Nanobody substitutions against a Novosphingobium PilZ domain-containing protein

Target, the PilZ domain-containing protein from Novosphingobium: MNRPFLQRRSRRQPVSLAAQCRTANGLRDQGEISDITAEGCCLRVTGLFFRVGMRLVIRPQGLEGLTGIVRWVSGNCAGVEFDCPLYTPVVDHLVRLHATFTPEWRAVG

Starting nanobody, numbered sequentially like the target: QVQLVESGGGLVQAGDSLRLSCAASGRSLFNYIIAWFRQAPGKEREFVAAINWRTGDTYYADSVRGRFTISKDNAKNTVNLRMNSLKSEDTAIYYCAAQLDFGPNQYDEPKFYTYWGQGTQVTVSS

All structures and binding outcomes here are computed predictions, with no experimental measurement behind them.

1. The model says T55S with T114A strengthens the interface, and this mutant becomes the working design. In CDR3, A114 rests against target R71 as threonine did, so a methyl group seems sufficient there. In CDR2, position 55 gives up a marginal touch on target R11, and neighboring R54 leaves target R12. Separating those like charges may help, but neither substitution is tested alone.

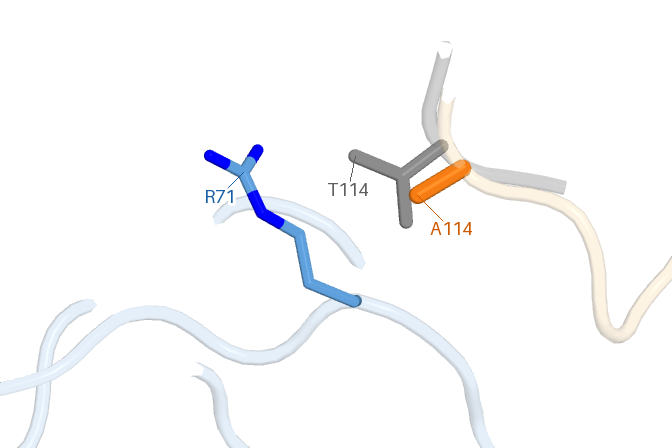
T114A beside target R71, with the old side chain gray, the new one orange and target residues blue. The close-ups each come from a single predicted structure, whose polar contacts are dashed; the text goes by what most predictions agree on, which may be fewer bonds.

2. If Y32R and F102I are introduced, the predicted verdict for binding is impairment, and both are dropped. In CDR1, R32 forms a salt bridge with target E39 but loses the tyrosine's hydrogen bond to E81. In CDR3, I102 keeps target D35, G40 and C41, adds I36 and a backbone hydrogen bond to W72, and leaves C42. The pose shifts, and binder R27 abandons target E81 and the F82 backbone for E39. The new salt bridges apparently do not repay the loosened hold on E81.

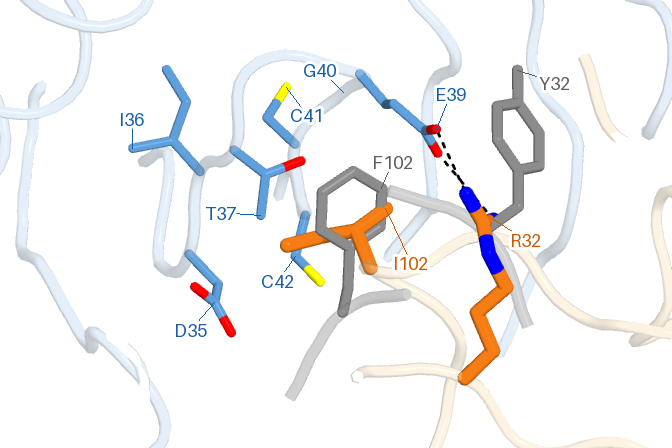
F102I and Y32R with target D35, I36, T37, E39, G40, C41 and C42.

3. Variant G103D/F112V behaves in the model as a severely compromised binder and is set aside. It has no reliable pose, so only the old contacts offer clues. The G103 backbone hydrogen-bonds to target D35, where an aspartate would bring like charges together. F112 lies against target W72 and S74, which valine may be too short to cover.

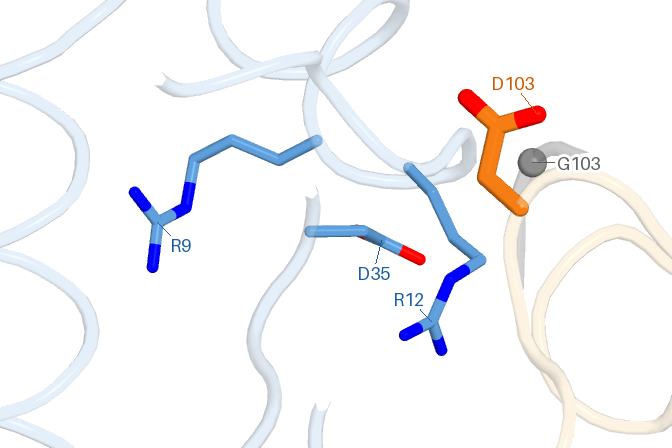
G103D with target R9, R12 and D35.

4. Due to N52D and N105D, the predicted interaction is undermined, and the working design stays. D52 in CDR2 only grazes target R8 and S10. D105 in CDR3 trades the asparagine's contacts with target R9 and W72 for Q7 and R8, including a salt bridge to R8. The pose shifts, pairing binder D57 with target R9 and taking binder P104 off C42. Charge pairs on this arginine-rich loop may be a poor exchange for packing on the strands.

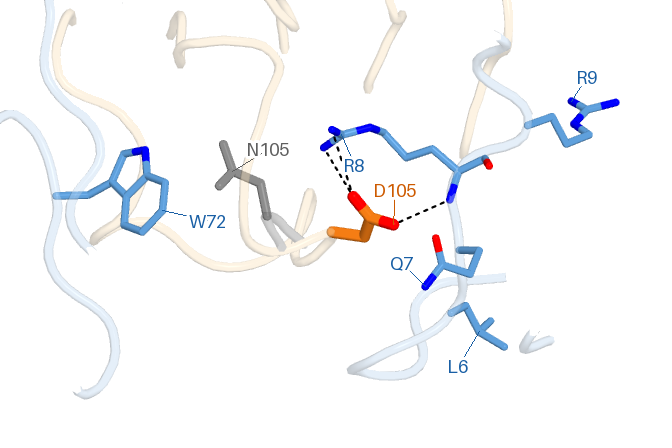
N105D with target L6, Q7, R8, R9 and W72.

5. The model says Y32F with A114K greatly weakens the interface, and neither is kept. No dependable pose emerges. Phenylalanine lacks the hydroxyl with which Y32 can hydrogen-bond to target E81, while lysine puts a long, positive side chain where A114 meets target R71. Repulsion there is plausible, though unconfirmed.

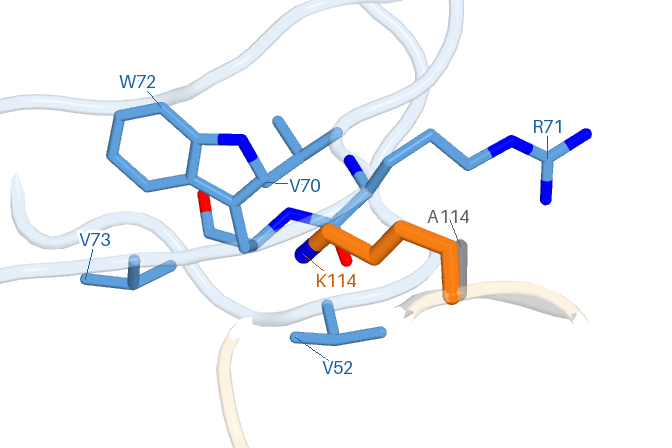
A114K laid onto the earlier design's pose, with target V52, V70, R71, W72 and V73.

6. If F102V and Q106D are introduced, the predicted verdict is a large improvement, and both enter the working design. V102 keeps the phenylalanine's packing on target C41, C42 and W72 while releasing D35 and G40. Binder L100 gains target E39, and binder P104 loses C42. Position 106 goes from brushing target R9 to no stable contact. A compact hydrophobic residue may seat CDR3 better on the strands, although D106 could also contribute through its charge near a basic loop.

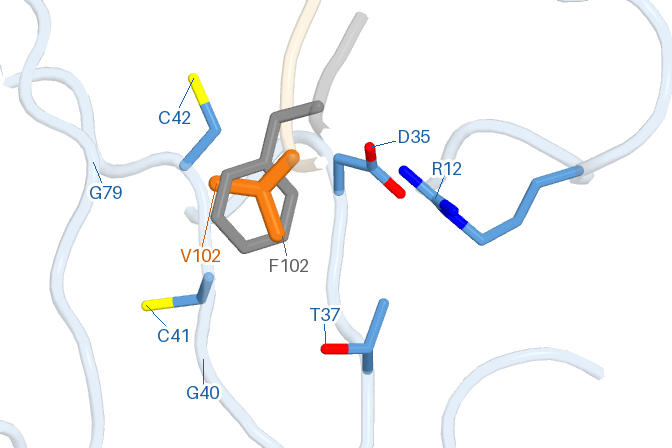
F102V with target R12, D35, T37, G40, C41, C42 and G79.

7. Variant S55I/D108E behaves in the model as a binder about equivalent to the working design, which is retained. S55, modelled here against target R11 with a backbone hydrogen bond, becomes an isoleucine that only skims S10 and R11. Position 108 in CDR3 has no lasting target contact with either acid. Both sites look peripheral.

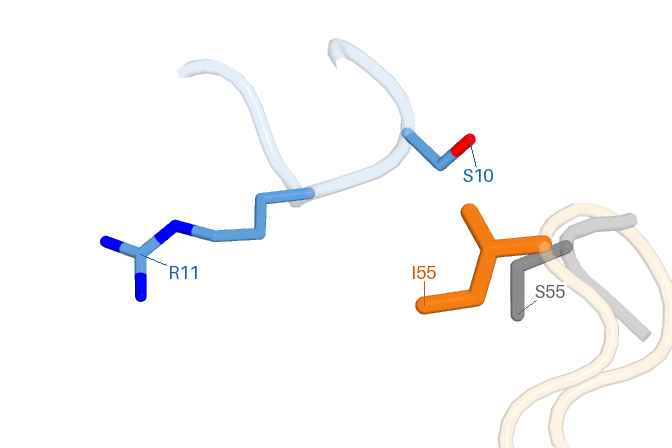
S55I with target S10 and R11.

8. Due to Q99R and D101N, the predicted interaction is reinforced, and both are carried forward. Position 99 in CDR3 makes no stable target contact before or after. N101 keeps the backbone hydrogen bond to target R12 and replaces the salt bridge with a neutral hydrogen bond and packing. The pose shifts: binder L100 reaches target R71, and V102 gains D35 and I36 while leaving W72. Removing a negative charge near target D35 may ease that seating, but an indirect effect of R99 is also possible.

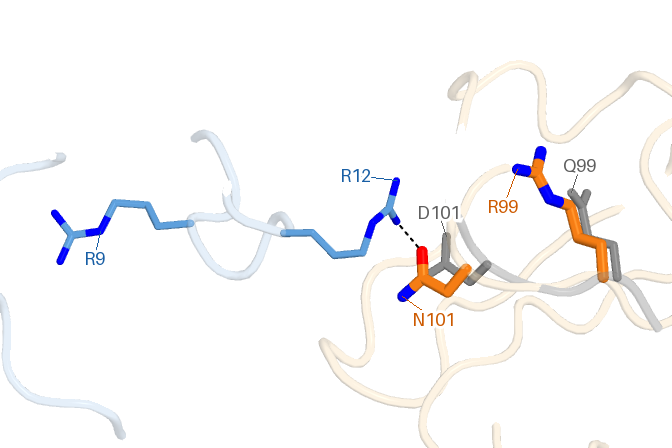
D101N and Q99R with target R9 and R12.

9. The model says G103A with F112L greatly weakens the interface, so the working design stands. A103 keeps the backbone hydrogen bond to target D35 and presses against that residue, but loses the bond to R12. L112 holds target W72 without reaching S74. Binder L100 leaves target R71, and V102 trades I36 for W72. Even a methyl group at 103 may disturb the loop, and leucine seems an incomplete replacement for the ring at 112.

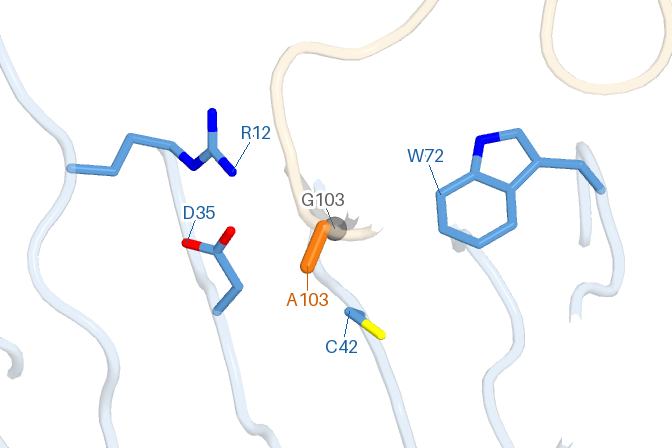
G103A with target R12, D35, C42 and W72.

10. If S55F and F112D are introduced, the predicted verdict is severe impairment, and both are discarded. Position 55 moves from target S10 to R11. D112 still touches target W72 but loses S74, and a carboxylate is probably a poor partner for the indole. In the shifted pose, binder N52, D57 and N105 gain contacts with target S10 or R11, while V102 loses I36 and G103 its bond to R12. Extra loop contacts again fail to compensate.

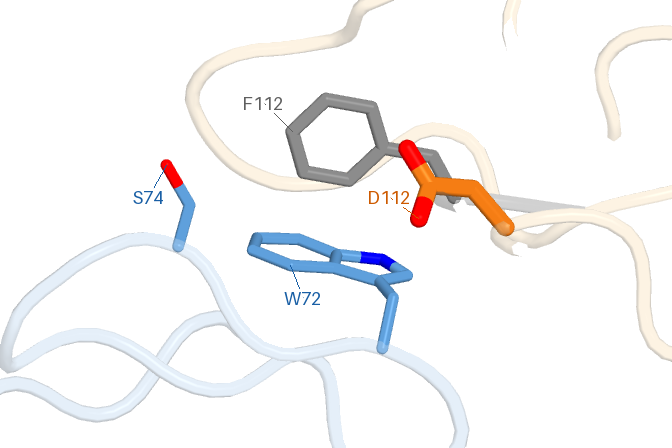
F112D with target W72 and S74.

11. Variant L100R/A114E behaves in the model as a severely compromised binder and is not pursued. The model cannot place it with confidence. L100 lies against target E39, R71 and E81, and A114 against R71, so both new charges have possible salt-bridge partners. However, R100 would also sit near target R71, and these positions may need uncharged packing more than ion pairs.

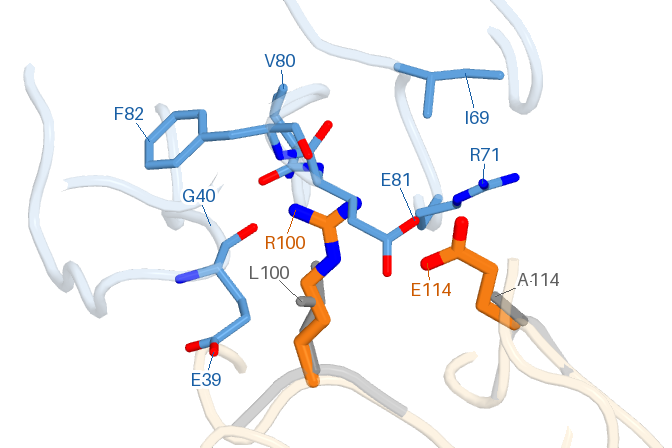
L100R and A114E laid onto the earlier design's pose, with target E39, G40, I69, R71, V80, E81 and F82.

12. Due to N105D and F112Y, the predicted interaction is essentially undisturbed, and the working design is unchanged. D105 turns a faint contact with target R12 into a salt bridge. Y112 preserves the packing on target W72 and S74 and adds a hydrogen bond to S74. Retaining an aromatic ring may explain the tolerance, while the added polar bonds bring no evident gain, perhaps because water competes for them.

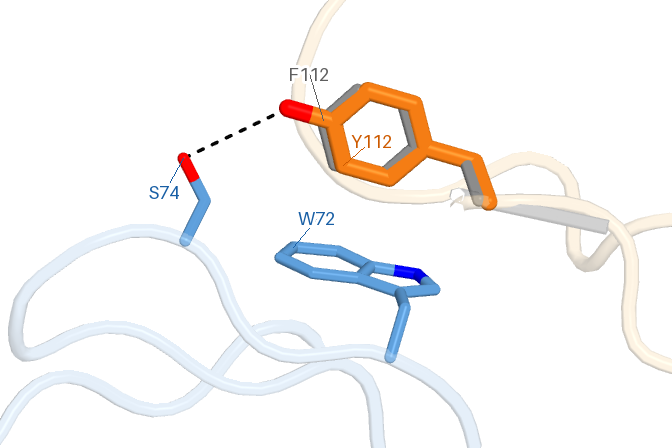
F112Y with target W72 and S74.

13. The model says N101P with V102I greatly weakens the interface, and neither is adopted. Proline has neither a backbone NH nor a polar side chain; P101 loses all the asparagine's contacts with target R12 and merely grazes D35 and T37. I102 keeps the valine's contacts and adds target T37 and G40, but binder N31 loses T37 and L100 loses R71. Losing R12 is a likely cost, and the larger isoleucine may also displace its neighbors.

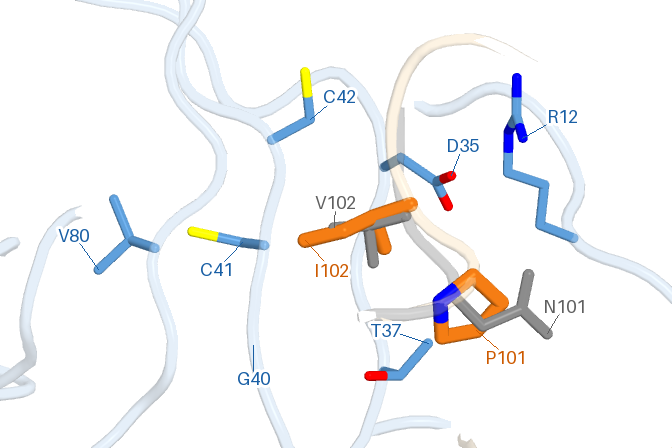
V102I and N101P with target R12, D35, T37, G40, C41, C42 and V80.

14. If V102M and G103L are introduced, the predicted verdict is severe impairment, and the working design stays. M102 exchanges target I36 for G40. L103 packs against target R12 and D35 but retains its backbone hydrogen bond only to D35. As the pose shifts, binder N101 also loses its backbone bond to target R12, and L100 leaves R71. The added bulk seems to keep the CDR3 backbone from lying close to the target.

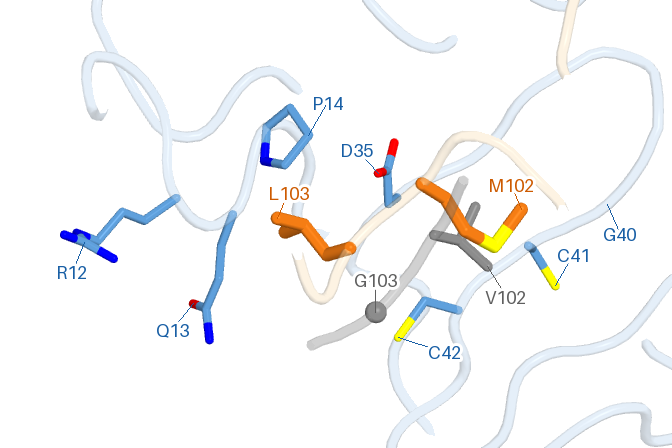
V102M and G103L with target R12, Q13, P14, D35, G40, C41 and C42.

15. Variant N101W/V102D behaves in the model as a severely compromised binder and is dropped. No credible pose is available to inspect. Tryptophan would replace the small amide that engages target R12 with a bulky ring. Aspartate would bring a charge to the valine's site on target I36, C41 and C42, beside acidic D35. Either could account for the result.

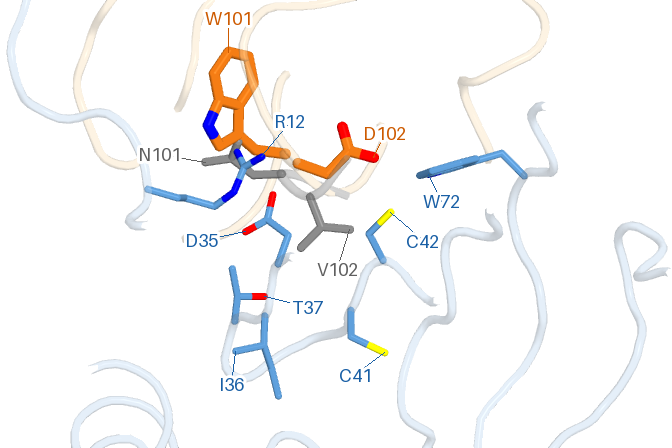
V102D and N101W laid onto the earlier design's pose, with target R12, D35, I36, T37, C41, C42 and W72.

16. Due to V102N and F112Y, the predicted interaction is badly undermined, and neither is kept. N102 hydrogen-bonds to target D35 and the G40 backbone but gives up the valine's packing on I36 and C42. Y112 still covers target W72 and S74. The pose shifts, costing binder L100 its contact with target R71 and N101 a hydrogen bond to R12. Since mutant 12 tolerates Y112, the polar residue at 102 is the likelier cause.

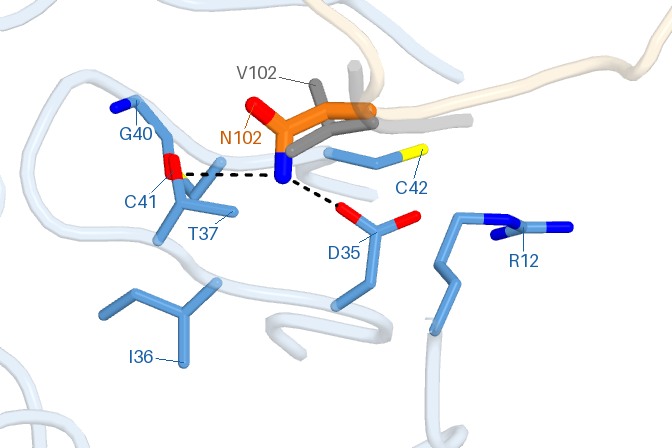
V102N with target R12, D35, I36, T37, G40, C41 and C42.

17. The model says Y32W with G103T weakens the interface, leaving the working design in place. W32 packs on target E39 and E81, with the hydrogen bond moving from E81 to E39. T103, like alanine and leucine before it, leans on target D35 and loses the backbone bond to R12. Binder L100 trades target R71 for G40. The recurring pattern suggests that glycine permits a backbone geometry that side chains disrupt.

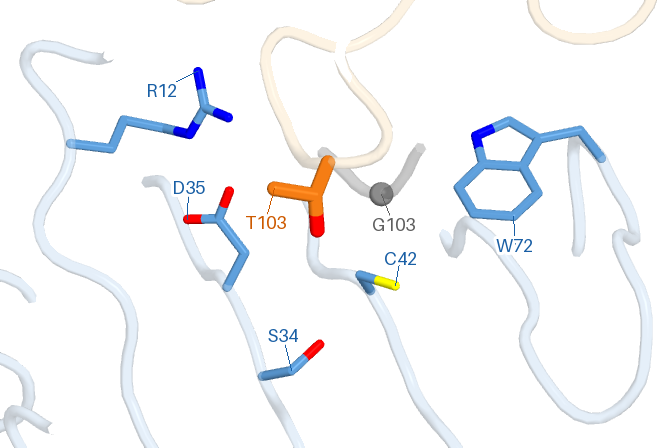
G103T with target R12, S34, D35, C42 and W72.

18. If Y32F and L100M are introduced, the predicted verdict is little or no change, and the working design is retained. F32 keeps target E39 but loses the hydrogen bond to E81. M100 leaves target E39, holds R71 and E81, and extends to G79 and V80. Binder R27 gains target P85, while V102 loses C42. The tyrosine hydroxyl appears dispensable in this pairing, which makes A114K the stronger suspect in mutant 5.

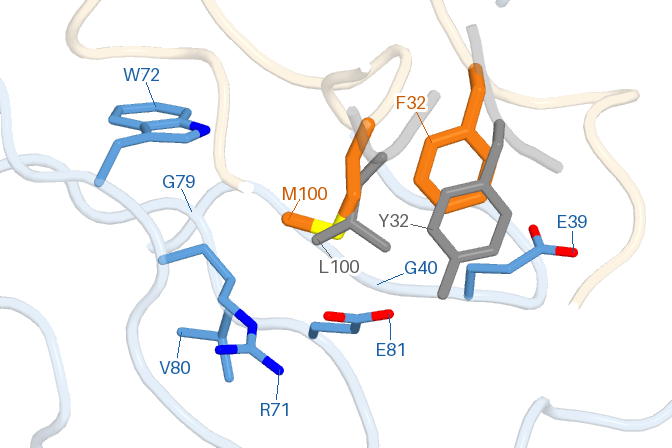
L100M and Y32F with target E39, G40, R71, W72, G79, V80 and E81.

The best design overall is mutant 8, which carries T55S, Q99R, D101N, F102V, Q106D and T114A. It has a confidently modelled interface and is predicted to bind far better than the starting nanobody.

Final sequence: QVQLVESGGGLVQAGDSLRLSCAASGRSLFNYIIAWFRQAPGKEREFVAAINWRSGDTYYADSVRGRFTISKDNAKNTVNLRMNSLKSEDTAIYYCAARLNVGPNDYDEPKFYAYWGQGTQVTVSS

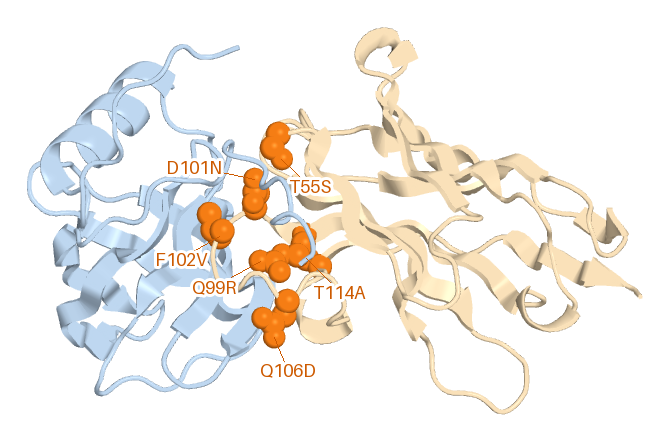
The whole final complex, with the target pale blue, the binder pale orange and side chains that differ from the start as orange spheres.

The predictions favor a binder that lays a compact CDR3 segment across the target's strands and R12, bearing in mind that every substitution is tested in a pair. Binder position 102 is best served by a small hydrophobic side chain, valine, against target D35, I36, C41 and C42. Beside it, the favored residues are asparagine at 101, hydrogen-bonded to target R12, and glycine at 103, whose backbone bridges R12 and D35. Target W72 is covered by binder P104 and an aromatic ring at 112, either phenylalanine or tyrosine, which also reaches S74. Target R71 suits uncharged packing from leucine or methionine at 100 and alanine at 114. Target E81 is held by binder R27, Y32 and Y115, and E39 by N31 and Y32, with phenylalanine at 32 tolerated alongside M100.

The predictions disfavor mutants with any tested side chain at 103, a larger or polar replacement for V102, proline or tryptophan at 101, a nonaromatic residue at 112, or a charge at 100 or 114. They also give little reason to seek extra salt bridges to the target's arginine-rich loop, as none of the mutants that gain one improves on the working design.